# Designing a minibinder against a peptidase S24 LexA-like protein

The target was a bacterial peptidase S24 LexA-like protein.

Target sequence: MQMNEIIDKLKFILQKEGIKNAKDSDVAKTLNIKSDTFYSMKFRNSIPYKQILQFLNERNININTFFYENSLENNSTSLDLNYNILKYYDINASMGGGALNDNISFSEVVIDEKLSDFFGSKDCDIIPCIGDSMEPEIKDDSLCLVDKSKNFKEGGVFAVNTRDGLFIKQVFKSNKGGVYLHSFNLSYADVHYQNGDFLIVGKVVGTISRI

Starting minibinder: SDNEKRYEKGGKSYYLVLDLDENKVVIFLGRMDFVYNPEKETLRSFNPLSESESEEDADNIQLALMTDEEKEEMKEVAREFYKEVMKIIKEREQ

Nothing was measured in a laboratory: all structures and outcomes were computational predictions.

## The long binder loop and its neighbours

The first variant combined E51I and M66I, and predicted binding was essentially unchanged. In the binder's long loop, Glu51 had only grazed target Lys50, Gln51 and Lys87, whereas isoleucine settled against target Ile33, Met41, Pro48 and Gln51. In another loop, binder Ile66 made fuller contact with target Asn195 than methionine had. The added nonpolar contact brought no net gain, so the starting sequence remained the working design.

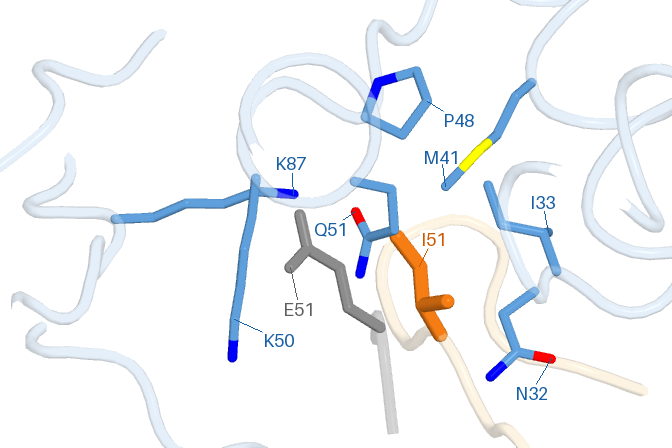
E51I is shown with the old side chain in gray, the new one in orange, and target residues including Ile33, Met41, Pro48 and Gln51 in blue. Throughout, dashed lines are the polar contacts of just the one model drawn; the discussion ignores those that don't recur across predictions.

With E51L and Q62Y, predicted binding was weaker. Binder Leu51 reached target Met41, Pro48 and Gln51, much as isoleucine had. In the binder's first helix, Tyr62 kept glutamine's contacts with target Leu199 and Ile200. Hydrogen bonds to target Ser35 and Asn151 disappeared elsewhere, which may have mattered, but neither substitution could be singled out, and both were dropped.

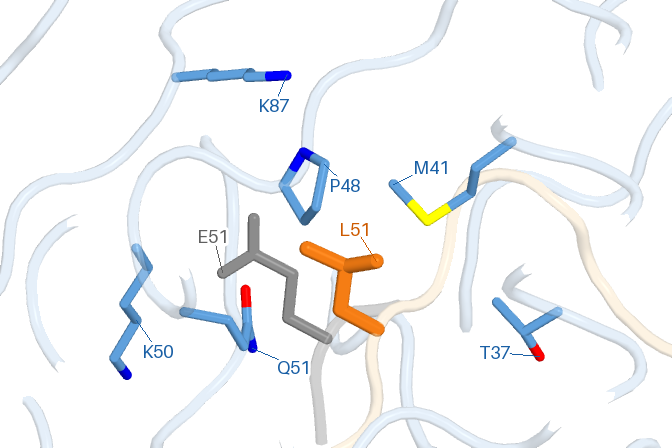
E51L is shown beside target Met41, Pro48, Lys50 and Gln51.

The loop substitutions N47V and D57Y came out behind in the prediction. Binder Asn47 had hydrogen-bonded to the backbone of target Val201, and binder Asp57 had rested against target Asn151. A valine side chain cannot form a hydrogen bond, but the variant could not be placed reliably on the target, so the cause remained uncertain.

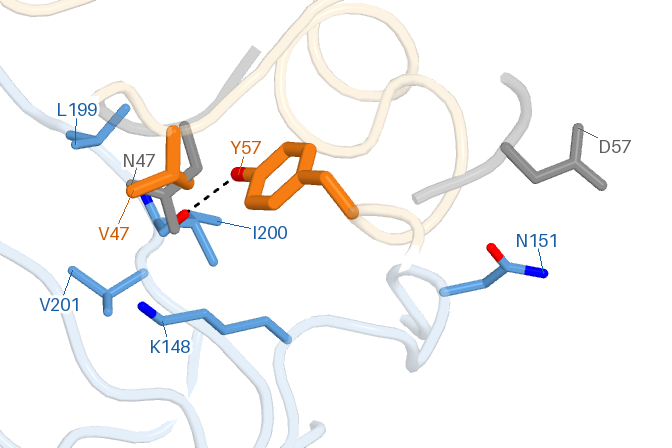
N47V and D57Y are shown with target Lys148, Asn151 and Val201.

Predicted affinity rose with R31L and L49F. In a short binder loop, Leu31 preserved arginine's contacts with target Thr162 and Phe198 and its backbone hydrogen bond to target Gly196. In the long loop, Phe49 retained leucine's contacts with target Leu199 and Val201 and extended to target Tyr89, Ile104 and Asn161, while its backbone bonded to target Lys87 and Lys148. The larger ring plausibly covered this mostly hydrophobic patch better, although the gain belonged to the pair. Both entered the working design.

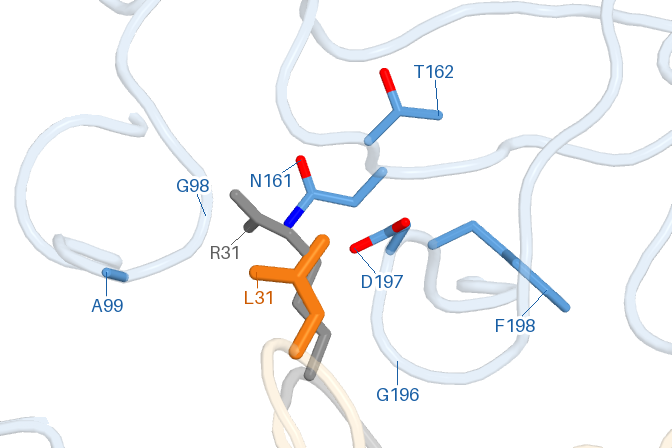
R31L is shown among target Gly98, Thr162, Gly196 and Phe198.

P48Y, next to the new phenylalanine, was predicted to improve binding. In the working design, binder Pro48 had touched only target Leu199. Tyrosine kept that contact, lay against target Arg44 and gained a backbone hydrogen bond with target Ser46. Its broad ring and less constrained backbone may both have helped the loop fit. Farther along, binder Glu53 gained a hydrogen bond to target Thr37. P48Y was carried forward.

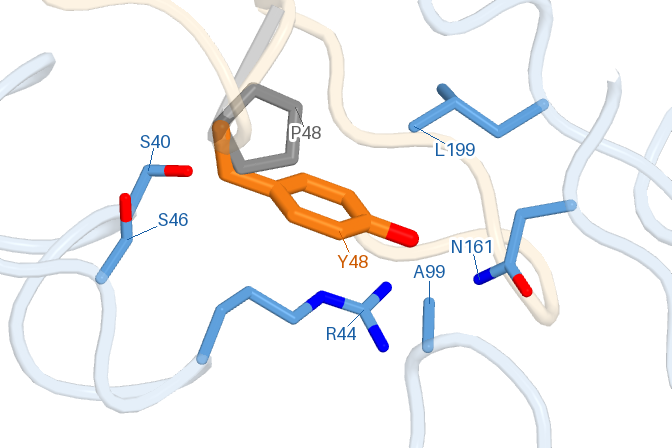
P48Y is shown near target Arg44, Ser46 and Leu199.

A variant carrying Y48H and E70F was predicted to bind far worse. Binder His48 lost tyrosine's contacts with target Arg44 and Ser46 and only brushed Leu199. In the binder's second helix, Phe70 still met target Asn195 but could not supply glutamate's hydrogen bond. Either loss could have contributed, and the working design stayed as it was.

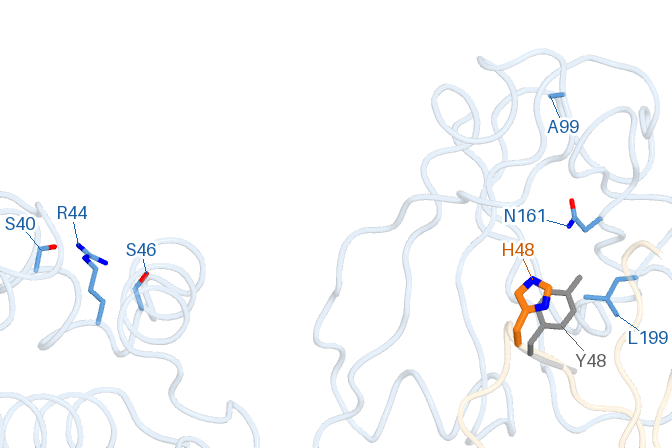
Y48H is shown with target Arg44, Ser46 and Leu199.

## The binder's sheet and short connecting loop

L31P alone made predicted binding far weaker. Binder Leu31 had contacted target Leu100, Thr162, Asp197 and Phe198, with a backbone-to-backbone hydrogen bond to target Gly196. Proline sat against target Gly196, Phe198 and Leu199, but that bond was gone. Because proline lacks an amide hydrogen and restricts the chain's shape, it probably disrupted the pairing between the two backbones. Leucine was retained.

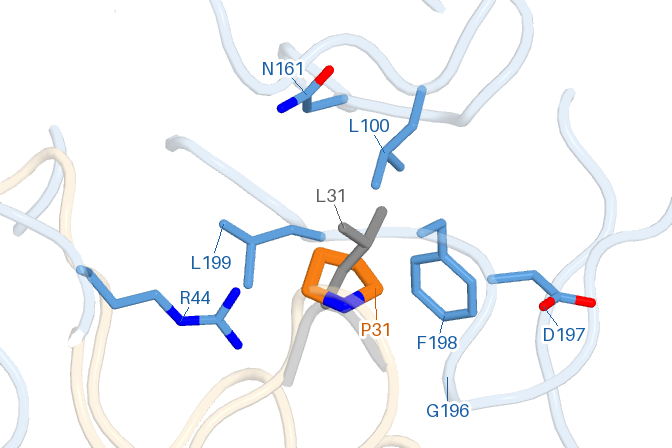
L31P is shown beside target Gly196, Asp197, Phe198 and Leu199.

Predicted affinity fell sharply with R44L and E70P. On the binder's fifth strand, Arg44 had formed a salt bridge with target Asp36, despite lying near the positive target Lys34. Binder Glu70 had hydrogen-bonded to target Asn195. Neither replacement offered the same polar chemistry, and proline can also distort a helix. These explanations were tentative, since the modelling gave no dependable arrangement of the complex.

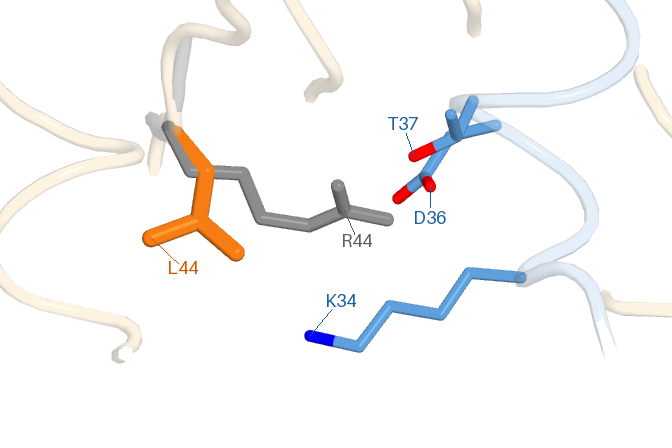
R44L in the binder is shown with target Lys34, Asp36 and Thr37.

F28I, on the binder's third strand, was predicted to impair binding. Phenylalanine had lain across Ser40 and Phe43 of a target helix, while isoleucine reached only Phe43. The shorter, branched side chain apparently covered less of the helix face than the flat ring, so the working design kept Phe28.

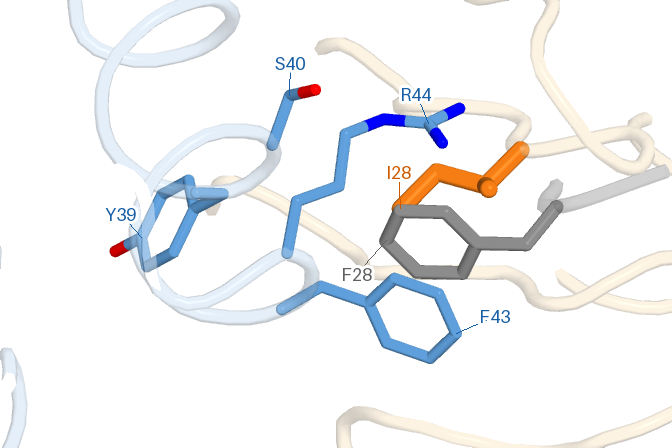
F28I is shown against target Tyr39, Ser40, Phe43 and Arg44.

On the binder's fourth strand, M32Q came out ahead in the prediction. Methionine had rested against target Asn195, Gly196 and Phe198 without hydrogen bonding. Glutamine, of similar length, bonded to target Asn195 and to the backbone of Gly196 and Phe198. Its amide can both donate and accept hydrogen bonds, which likely suited the exposed polar groups along this stretch. M32Q joined the working design.

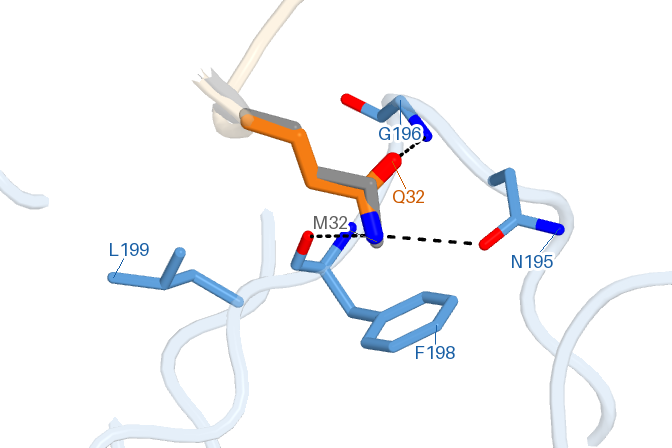
M32Q is shown next to target Asn195, Gly196 and Phe198.

## Where sheet and loops meet the target

Together, D19E and Y48E gave weaker predicted binding. On the binder's second strand, Glu19 preserved aspartate's hydrogen bond to target Ser35 and its contact with target Tyr39. Binder Glu48 formed a salt bridge with target Arg44 but gave up tyrosine's interactions with target Leu199 and Ser46. Binder Val26 also lost touch with target Asp36 and Tyr39. The new charge pair seemingly did not offset these losses, and neither substitution was kept.

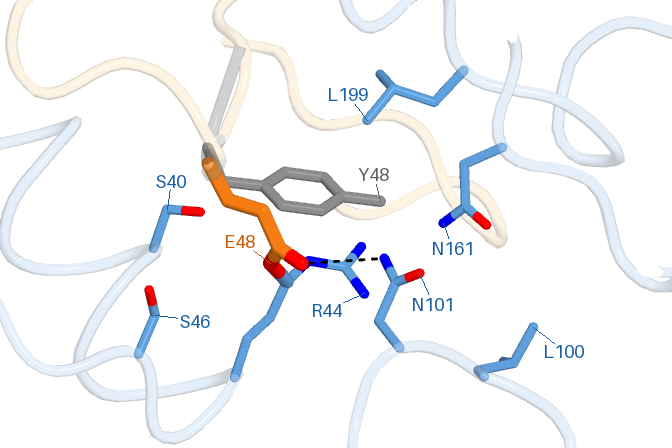
Y48E is shown near target Ser40, Arg44, Ser46 and Leu199.

With Y48L alone, predicted affinity fell. Leucine leaned toward target Ser40, Met41 and Arg44, leaving behind the contact with target Leu199 and the backbone hydrogen bond with target Ser46. Hydrophobicity therefore seemed insufficient at binder position 48. Of the residues tried there, only tyrosine engaged target Arg44, Ser46 and Leu199 together.

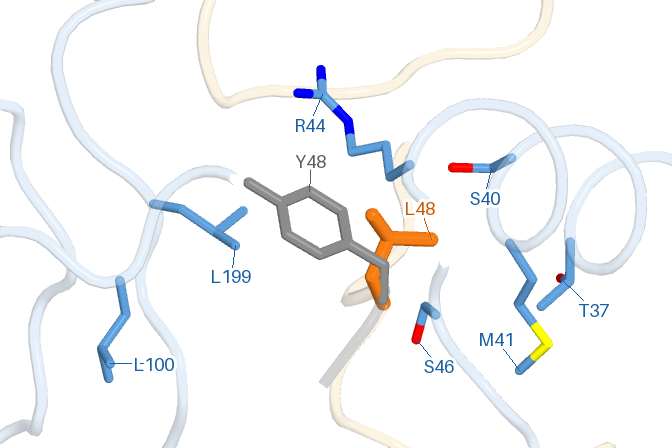
Y48L is shown among target Ser40, Met41, Arg44 and Leu199.

The combination of F28G and E51R came out far behind in the prediction. Binder Gly28 had no ring to cover target Ser40 and Phe43, and glycine also tends to destabilize strands. In the working design, binder Glu51 had by now settled against target Pro48 and Lys50, hydrogen-bonding to the backbone of target Tyr49 and Lys50. Arginine lost those interactions and brought a positive charge close to target Lys87. Both changes looked costly, but their shares could not be separated.

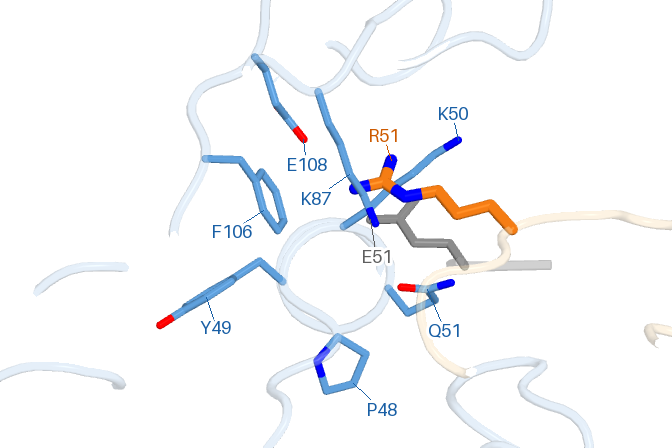
E51R is shown with target Pro48, Tyr49, Lys50 and Lys87.

Predicted binding was much weaker with L31E and R44N. Binder Glu31 kept the backbone bond to target Gly196 and added a hydrogen bond to target Asn161, but lost leucine's contacts with target Thr162 and Arg163. It also placed a negative charge beside target Asp197. Binder Asn44 made no lasting contact, forfeiting the salt bridge to target Asp36. Poorer charge matching at either site was a plausible cause, and the pair was discarded.

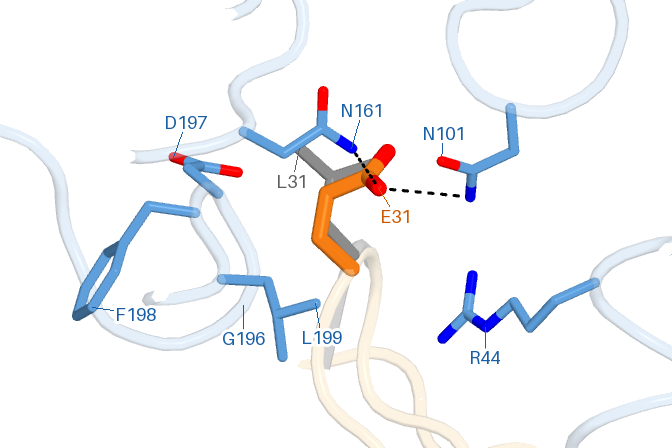
L31E is shown beside target Asn161, Gly196, Asp197 and Phe198.

## The long loop beside target Lys34 and Thr37

E53Q left predicted affinity about level. Binder Glu53 had lain against target Lys34 and Thr37, hydrogen-bonding to Thr37 and to the backbone of Lys34. Glutamine merely skimmed Thr37, and the salt bridge from binder Glu55 to target Lys34 also vanished. The contacts did not explain why these losses cost so little. The working design was unchanged.

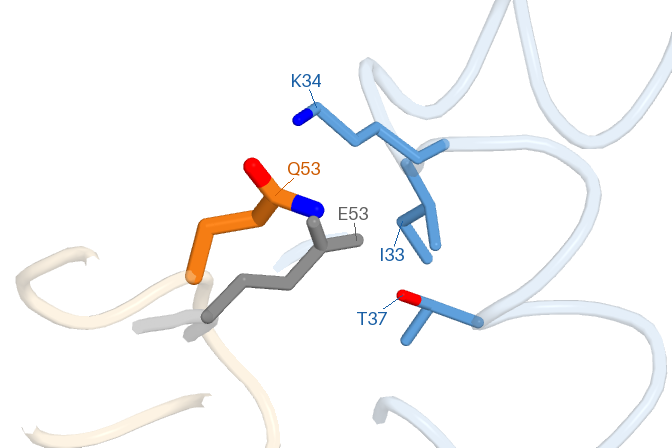
E53Q is shown near target Ile33, Lys34 and Thr37.

The E53G variant was predicted to bind about as well as the working design. Glycine lost glutamate's hydrogen bonds and made only faint contact with target Lys34 and Thr37. Together with E53Q, this suggested that the side chain at binder position 53 contributed little overall, however well connected it looked. Glu53 stayed.

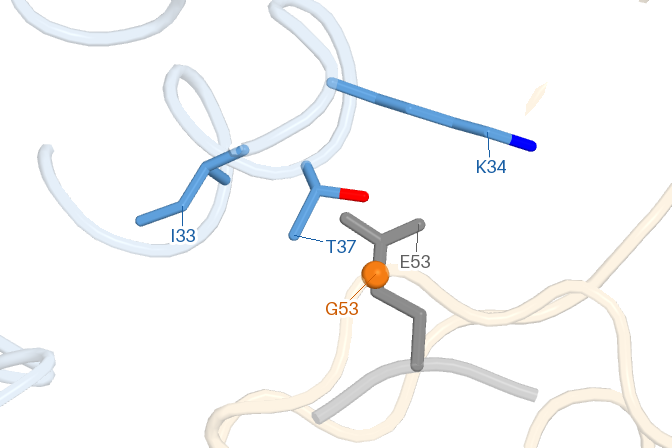
E53G is shown with target Ile33, Lys34 and Thr37.

## The interface as a whole

The best design carried R31L, M32Q, P48Y and L49F. Its interface was modelled with confidence, and its predicted binding was far stronger than that of the starting minibinder.

Final sequence: SDNEKRYEKGGKSYYLVLDLDENKVVIFLGLQDFVYNPEKETLRSFNYFSESESEEDADNIQLALMTDEEKEEMKEVAREFYKEVMKIIKEREQ

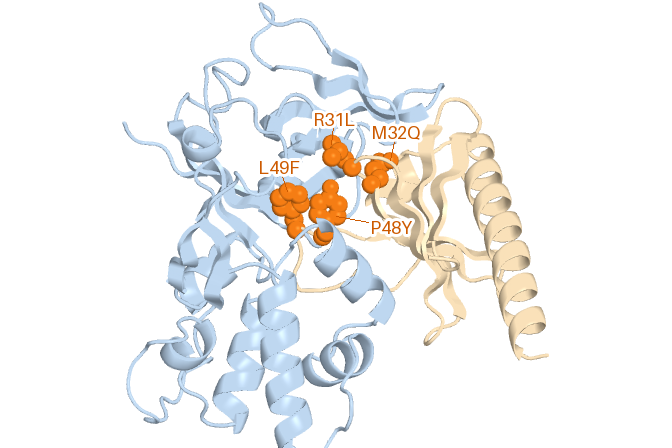
The final complex is shown with the target in pale blue, the binder in pale orange, and the side chains from R31L, M32Q, P48Y and L49F as orange spheres.

The predictions favored aromatic side chains at the centre of the binder's interface: Phe28 across target Ser40 and Phe43, and Tyr48 between target Arg44 and Leu199. Binder Phe49, against target Tyr89, Leu199 and Val201, was favored jointly with Leu31, whose backbone paired with target Gly196. Binder Ile61 and Leu65 covered a hydrophobic patch around target Phe152 and Ile200, although neither was varied.

Among polar contacts, the predictions favored glutamine at binder position 32, where an amide could bond to the target's backbone. They were also consistent with keeping binder Arg44 opposite target Asp36, Asn47 beside target Val201, and Glu70 beside target Asn195, though that evidence came only from paired substitutions. Binder position 53 tolerated both replacements tried.

The changes to avoid, according to the predictions, were proline at binder position 31 and smaller aliphatic side chains in place of the rings at 28 and 48. Paired variants also cautioned against placing like charges beside target Lys87 or Asp197.